# Antibody Fv substitutions against a DUF4926 domain-containing protein from Mycobacteriaceae

Target (residues unprefixed): MKAREWDSVVLTVDVPGAFRDNIPKGTTGVVIEAYEQPTEGYAVDVSIPDESSLSGFQYDNVILYPDQFDVVPTDSP

Starting Fv (heavy chain H:, light chain L:, each numbered sequentially): VH: QVQLVQSGAEVKKPGASVKVSCKASGYRFTVYYINWVRQAPGQGLEWMGNIHAGDGETNYNEKFKNRVTMTRDTSTSTVYMELSSLRSEDTAVYYCARLTVGFFSYWGQGTLVTVSS VL: DIVMTQSPDSLAVSLGERATINCKSSQSLLFSGGRINRLTWYQQKPGQPPKLLIYWGSIRASGVPDRFSGSGSGTDFTLTISSLQAEDVAVYYCQNFHRGRATFGGGTKVEIK

Computed backbone of the complex, before any changes:
């Protein structure tokens, strides 16, 4: 498995979202579930910068495959 | 063990409001949407809306948008759904459910709300 | 909004026989570059919340017996119970999730003949 639950990730390609048509390359998120079936895949909660929202972000829930993201180290000292 | 535990049954009069709670445990609360789905007696499932537990972003079914408010409290890992201006047709079991990429893997036990004079 | 149409509304099947439930959506549910159908099947027994059976069109949830299978793609989907058991008496719902919203089919009541 390329990633684990709670890993931080960054998209390396555009992907479709559950709440919107497109999530752009460079969007960051957190792995919330990892799947082995039907193929290696990851459910990710992504944070989309949006200056018009009160929190500065909007959110989506996406499925990512290993070739669509990089893992971002969170414990890098 | 993921759990969603809802508040107890309510009896309300027409025109009142009800606020149902859904307490989550066993997972990272702030990175999931919680959805609310209701079921009138003998009827099917009706989606009411959802809320992102981390920052409170909501999406409401247009049918309810003027009467429903969903909120959350991250310190208690609890989501709330409030429905106002109750009518007899709002009598239903109200469920909370956790969303994962298009499906609801975990459901609360349901809260019966009865609206009668 | 996407319209979900289930058929039949009810069916009676002899114990050990095959039950087939159909679900049709008004729009394609195929997402993620054609890799995932956002179509879900739930089982609901009286007095209980719905229970996840099949997600992404064909993937059995953990603990769901092999006799349950989901098939189809795009707009036409089928839930099959290959050998109906007494504990399978329930109402079955299909559901989609599209643009931040869920829509359920009307349900199919399965009974033993």
């Amino acid at each position: 498995m390329k990633a684990r639950e709670w890993d931080s990730v960054v998209l390396t390609v555009d992907v479709p979202g559950a709440f919107r048509d497109n999530i752009p390359k460079g969007t960051t998120g957190v792995v919330i579930e990892a799947y082995e079936q039907p193929t290696e895949g990851y459910a990710v909660d992504v944070s989309i910068p949006d200056e018009s929202s009160l929190s500065g972000f909007q959110y989506d829930n996406v499925i990512l495959y290993p070739d669509q993201f990089d893992v971002v180290p969170t414990d890098s000292p | 063990q993921v759990q969603l535990v809802q508040s107890g049954a309510e009896v309300k009069k027409p025109g009142a409001s009800v606020k149902v709670s859904c307490k989550a445990s066993g997972y990272r609360f702030t990175v999931y949407y919680i959805n609310w789905v209701r079921q009138a007696p003998g009827q099917g499932l009706e989606w009411m809306g959802n809320i992102h537990a981390g920052d409170g972003e909501t999406n409401y079914n247009e049918k309810f948008k003027n009467r429903v408010t969903m909120t959350r409290d991250t310190s208690t890992s609890t989501v709330y759904m409030e429905l106002s201006s109750l009518r007899s047709e709002d009598t239903a079991v109200y469920y909370c459910a956790r969303l994962t990429v298009g499906f609801f893997s975990y459901w609360g036990q349901g809260t019966l709300v009865t609206v009668s004079s | 909004d996407i319209v979900m149409t289930q058929s039949p509304d009810s069916l009676a099947v002899s114990l050990g026989e095959r039950a087939t439930i159909n679900c049709k959506s008004s729009q394609s549910l195929l997402f993620s570059g054609g890799r995932i159908n956002r179509l879900t099947w739930y089982q609901q027994k009286p007095g209980q919340p719905p229970k996840l059976l099949i997600y992404w069109g064909s993937i059995r949830a953990s603990g769901v017996p092999d006799r349950f299978s989901g098939s189809g793609s795009g707009t036409d989907f089928t839930l099959t119970i290959s050998s109906l058991q007494a504990e399978d008496v329930a109402v079955y719902y299909c559901q989609n999730f599209h643009r931040g919203r869920a829509t359920f089919g009307g349900g199919t009541k399965v009974e033993i003949k």

Every structure and outcome here comes from computation, and none from an assay.

## H:Y32S + L:W56F + L:G100L

In the starting Fv, the first incumbent, H:Tyr32 and L:Gly100 hydrogen-bond to the backbones of target Ile32 and Ala18, respectively, while L:Trp56 rests against Tyr35, Pro38 and Ile63. This variant is dropped, as it is predicted to bind far worse. No reliable pose emerges, so contacts cannot explain the loss.

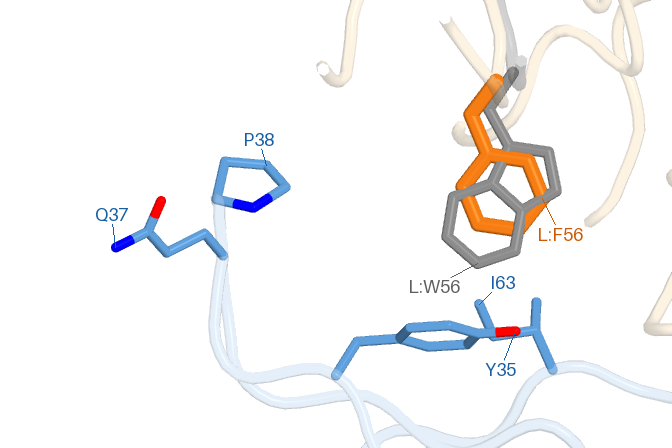
L:W56F, with the old side chain gray, the new one orange, and target Tyr35, Gln37, Pro38 and Ile63 blue. Here and below, any dashes link polar atoms that lie close in one sampled model; the text counts only contacts that most of the models share.

## H:L99I + L:I36F + L:F97S

H:Leu99 touches Phe19, L:Ile36 touches Ile63, and L:Phe97 lies against Ala18 and Phe19. Once these substitutions are made, the binder is expected to grip far more loosely than the incumbent. Its placement is again uncertain, leaving the cause unresolved.

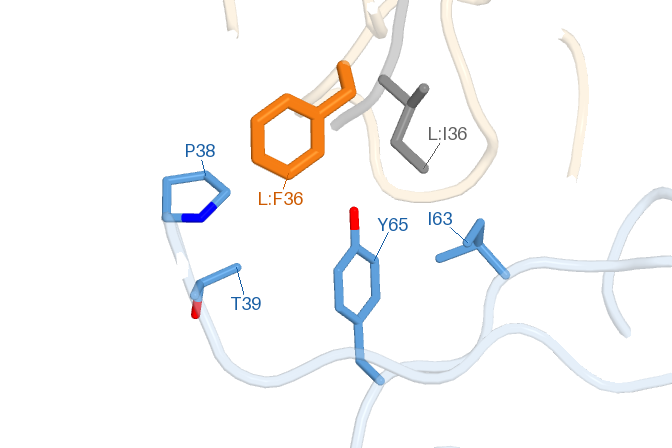
L:I36F beside target Pro38, Thr39, Ile63 and Tyr65.

## H:L99F

Here H:Leu99, the CDR-H3 contact with Phe19, changes alone. With H:L99F, predicted binding comes out stronger, and this design becomes the incumbent. The ring meets Ala18 and Asn61, and H:Val101 gains Tyr35, although H:Thr100 loses its hydrogen bond to Glu33. The larger, flat side chain probably fills space that leucine leaves open.

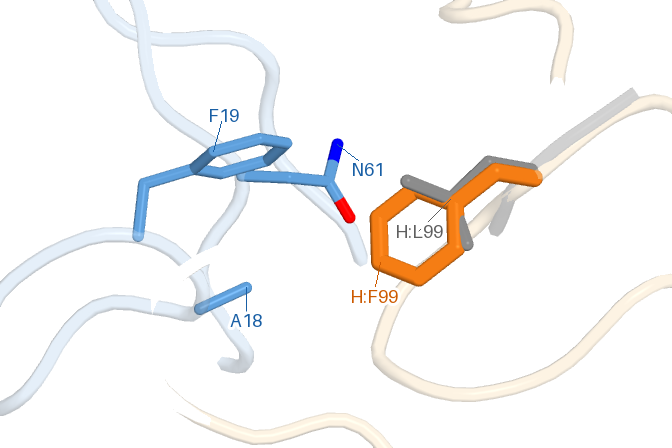
H:L99F beside target Ala18, Phe19 and Asn61.

## H:V31I

H:Val31 in CDR-H1 sits against Trp6, Ile32 and Asp45. The H:V31I variant is predicted to bind worse and is discarded. Isoleucine retains only Ile32, and H:Val101 shifts from Tyr35 to Asn61, suggesting that this site accommodates even one extra carbon poorly.

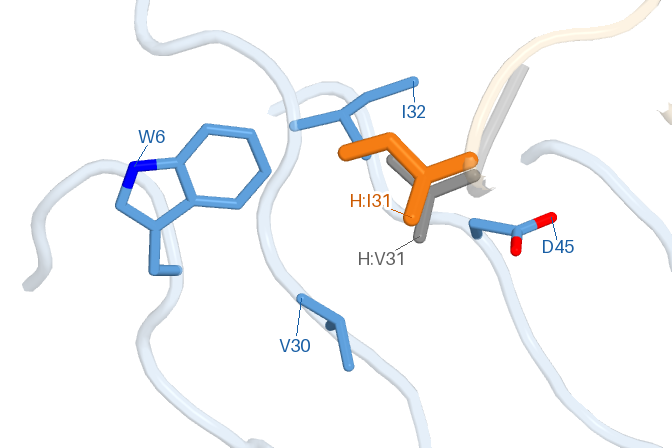
H:V31I among target Trp6, Val30, Ile32 and Asp45.

## H:R98Q + H:F99L + L:R99L

H:Arg98 and L:Arg99 form salt bridges with Glu33 and Asp21, respectively, while H:Phe99 touches Ala18 and Asn61. Once all three are replaced, the modelled grip is far looser than the incumbent's. H:Gln98 makes no lasting contact, H:Leu99 returns to Phe19, and L:Leu99 exchanges its salt bridge for contact with Arg20. Undoing the favorable phenylalanine probably contributes, perhaps compounded by lost charge pairing.

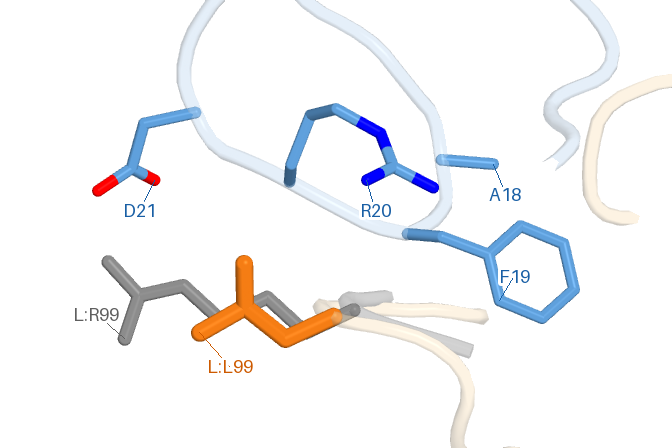
L:R99L beside target Ala18, Phe19, Arg20 and Asp21.

## L:I59T

L:Ile59 in CDR-L2 leans on Gln37 and Pro38. With L:I59T, computed binding is about equal to that of the incumbent, which stays. Threonine only grazes both residues, so this contact seems to contribute little.

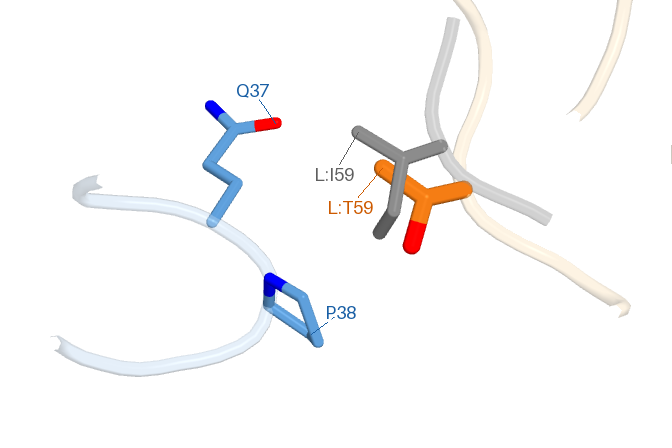
L:I59T beside target Gln37 and Pro38.

## H:R98H + L:I36V + L:F97W

H:Arg98 pairs with Glu33, L:Ile36 brushes Ile63 and Tyr65, and L:Phe97 covers Ala18 and Phe19. This variant is rejected, with weaker predicted binding. L:Val36 settles against Ile63 and L:Trp97 adds a hydrogen bond to the Ala18 backbone, but H:His98 scarcely reaches Glu33, and H:Phe99 loses Ala18 and Asn61. Either the missing salt bridge or crowding by tryptophan could be responsible.

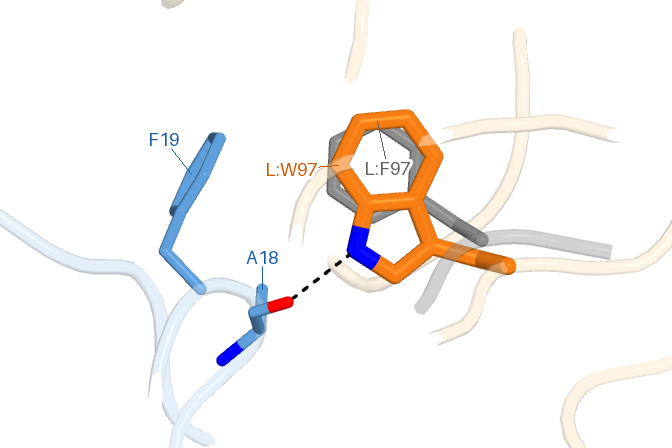
L:F97W beside target Ala18 and Phe19.

## H:V31I + H:H52L + H:D55E

H:Val31 touches Trp6, Ile32 and Asp45; in CDR-H2, H:His52 hydrogen-bonds to Asp45 and H:Asp55 to Ser55. Once these are changed, the binder is expected to hold far more loosely than the incumbent. Both hydrogen bonds disappear, although H:Leu52 still touches Tyr59 and H:Glu55 bonds to it. The loss exceeds that from H:V31I alone, suggesting that at least one original polar pairing matters.

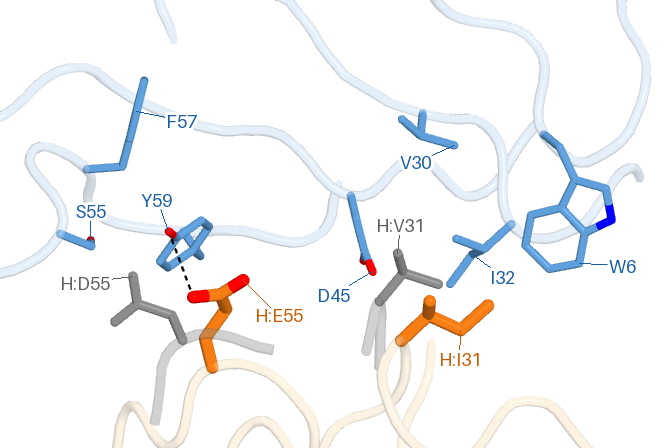
H:V31I + H:D55E with target Trp6, Ile32, Asp45, Ser55 and Tyr59.

## H:F99V

H:Phe99 spans Ala18 and Asn61. With H:F99V, predicted binding comes out weaker than for the incumbent. Valine hardly reaches Asn61 and H:Val101 loses Tyr35, though H:Thr100 regains its bond to Glu33. Like leucine, valine appears too small to replace the ring.

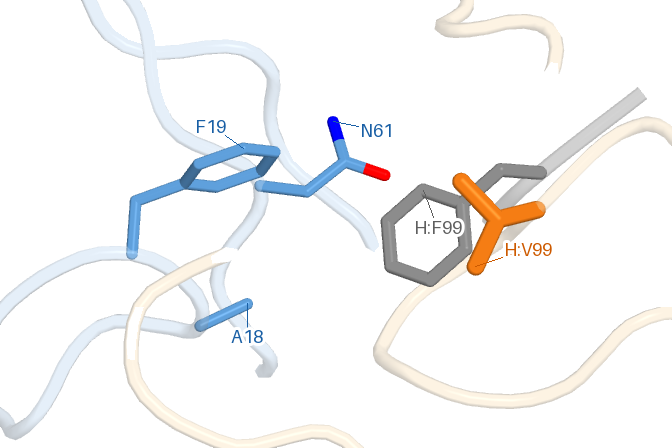
H:F99V beside target Ala18, Phe19 and Asn61.

## L:R99K

L:Arg99 in CDR-L3 pairs with Asp21 and bonds backbone to backbone with Ala18. The L:R99K variant brings no predicted gain or loss and is not retained. Lysine preserves both interactions, as befits another long, positive side chain.

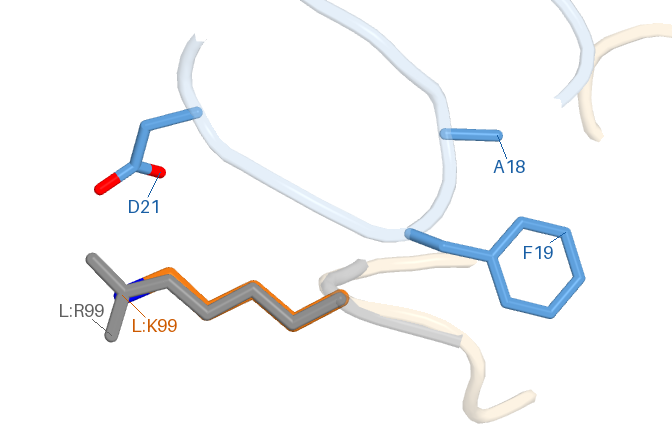
L:R99K beside target Ala18, Phe19 and Asp21.

## H:D55F + H:N59L + L:G100E

H:Asp55 bonds to Ser55 and touches Tyr59, H:Asn59 touches Phe19, and L:Gly100 bonds to the Ala18 backbone. Once these substitutions are made, the computed grip is looser than the incumbent's. The Tyr59 and Phe19 contacts survive, but both hydrogen bonds vanish and H:Phe99 loses Asn61. Added hydrophobic surface apparently fails to compensate, though no single substitution can be blamed.

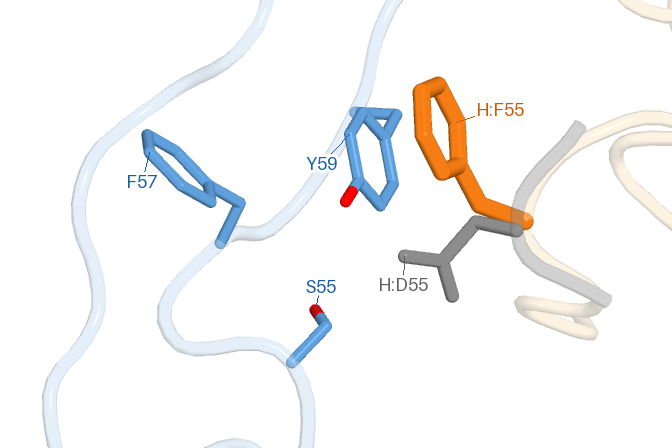
H:D55F beside target Ser55, Phe57 and Tyr59.

## H:Y33K + H:F99I + L:F97L

H:Tyr33 contacts Phe19 and Tyr59, H:Phe99 contacts Ala18 and Asn61, and L:Phe97 contacts Ala18 and Phe19. With all three replaced, predicted binding comes out far weaker than for the incumbent. There is no dependable pose to interpret, but removing these rings plausibly dismantles the aromatic surface around Ala18 and Phe19.

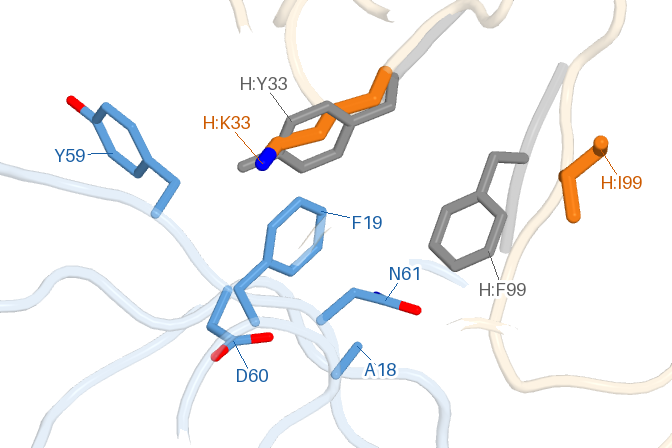
H:Y33K + H:F99I with target Ala18, Phe19, Tyr59 and Asn61.

## L:I59A + L:G100F

L:Ile59 rests on Gln37 and Pro38, and L:Gly100 bonds to the Ala18 backbone. This variant is dropped, being modelled to bind far worse. L:Ala59 only skims its partners, L:Phe100 lies against Phe19 and Arg20, and both it and L:Arg99 lack the backbone bonds to Ala18. Since L:I59T loosens the same contacts as alanine without cost, bulk at L:100 is the likelier cause.

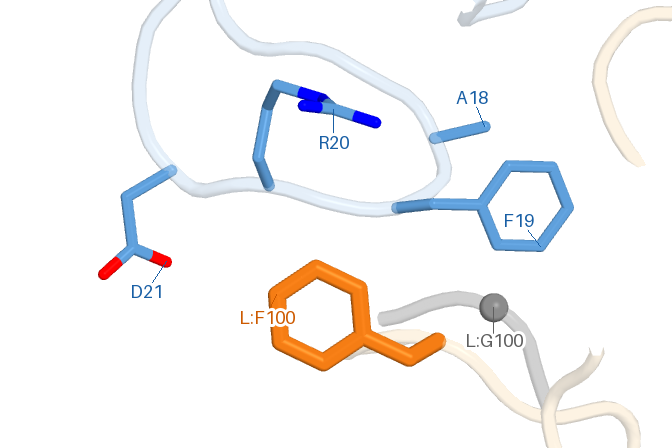
L:G100F beside target Ala18, Phe19, Arg20 and Asp21.

## H:Y33W + H:T100I

H:Tyr33 lies against Phe19 and Tyr59, bonding to the latter's backbone, while H:Thr100 touches Glu33. Once both are replaced, the binder is predicted to grip far more tightly, and this design becomes the incumbent.

H:Trp33 keeps both aromatic partners without the hydrogen bond, and H:Ile100 reaches Ile32, Glu33 and Ala43. Elsewhere, H:Glu57 gains a salt bridge with Arg20, while H:Tyr32 loses its bond to Ile32. A broader ring and a more hydrophobic side chain against the target's strands probably improve packing, although their contributions cannot be separated.

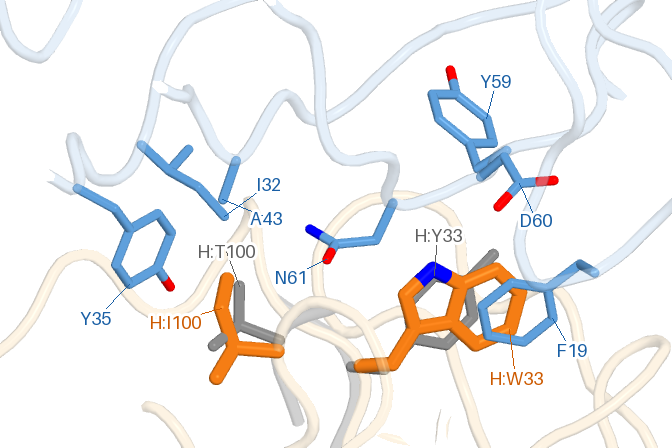
H:Y33W + H:T100I with target Phe19, Ile32, Ala43 and Tyr59.

## H:F103Y + L:F31I + L:S32L

H:Phe103 only brushes Tyr35; in CDR-L1, L:Phe31 covers Pro16 and Gly17, and L:Ser32 touches Tyr65. With these substitutions, computed binding comes out stronger, and all three pass into the incumbent. H:Tyr103 packs against Tyr35 and hydrogen-bonds to it, and L:Leu32 spans Pro16, Ile63 and Tyr65, whereas L:Ile31 merely grazes Ile63. The added hydroxyl and the leucine's nonpolar coverage are plausible sources of the gain, but neither is tested alone.

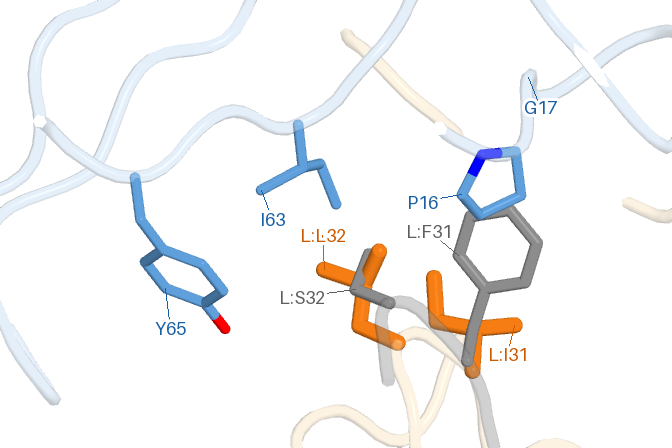
L:F31I + L:S32L with target Pro16, Gly17, Ile63 and Tyr65.

## L:R99G

L:Arg99 still holds Asp21 and the Ala18 backbone. The L:R99G variant is predicted to bind neither better nor worse, so the incumbent stands. Glycine gives up both interactions, and L:Gly100 also loses its bond to Ala18. These bonds therefore seem dispensable here, which cautions against attributing earlier losses to them alone.

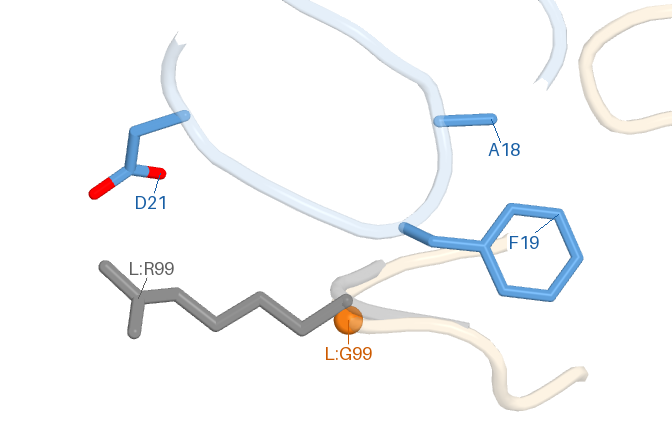
L:R99G beside target Ala18, Phe19 and Asp21.

## H:N59T + L:R99F

H:Asn59 touches Phe19, and L:Arg99 pairs with Asp21. Once both are changed, the expected grip is about as tight as that of the incumbent, which is retained. H:Thr59 makes only faint contact with Phe19, while L:Phe99 keeps the Ala18 backbone bond and rests against Asp21. Both positions appear tolerant.

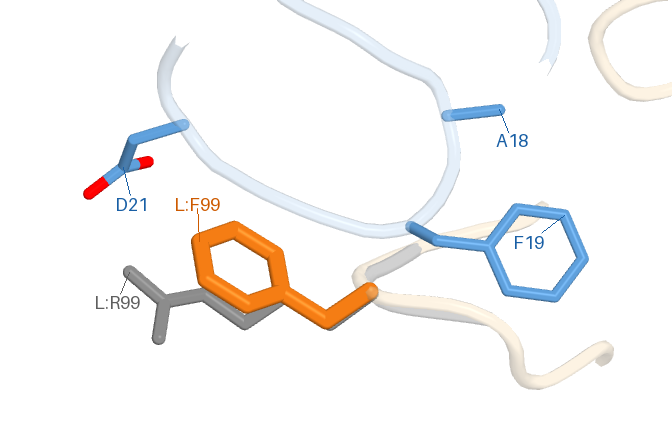
L:R99F beside target Ala18, Phe19 and Asp21.

## H:Y33W + H:L99F + H:T100I + H:F103Y + L:F31I + L:S32L

The best design overall carries these six substitutions. It has a confidently modelled interface and is predicted to bind far better than the starting Fv.

Final Fv: VH: QVQLVQSGAEVKKPGASVKVSCKASGYRFTVYWINWVRQAPGQGLEWMGNIHAGDGETNYNEKFKNRVTMTRDTSTSTVYMELSSLRSEDTAVYYCARFIVGYFSYWGQGTLVTVSS VL: DIVMTQSPDSLAVSLGERATINCKSSQSLLILGGRINRLTWYQQKPGQPPKLLIYWGSIRASGVPDRFSGSGSGTDFTLTISSLQAEDVAVYYCQNFHRGRATFGGGTKVEIK

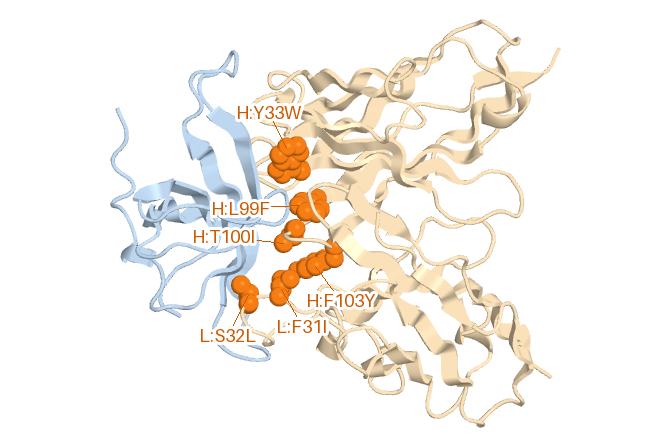
The final complex, with the target pale blue, the binder pale orange, and side chains that differ from the start as orange spheres.

## What the predictions favor

The predictions favor aromatic side chains around target Ala18, Phe19, Tyr59 and Asn61. The clearest case is H:Phe99, which outperforms both leucine and valine in single substitutions; H:Trp33 and L:Phe97 complete the cluster. Nonpolar side chains suit the neighboring surface, with H:Ile100 on Ile32, H:Val101 on Ala43 and Val62, and L:Leu32 across Pro16, Ile63 and Tyr65. Target Tyr35 meets the rings of L:Trp56 and H:Tyr103, the latter adding a hydrogen bond. Except at H:99, the gains belong to groups of substitutions.

The polar residues that appear worth keeping are H:His52 opposite Asp45 and H:Asp55 opposite Ser55. Keeping H:Tyr32 and H:Arg98 is also prudent, although all four are changed only in combinations, and the H:Arg98 salt bridge is not among the final contacts.

The predictions disfavor enlarging H:Val31 to isoleucine, shrinking H:Phe99, stripping rings from the aromatic cluster and, probably, placing a large side chain at L:Gly100. By contrast, L:99 accepts lysine, glycine or phenylalanine, and H:59 and L:59 accept threonine, with little change in predicted binding. A contact seen in a model, even a salt bridge, need not be one that carries the interface.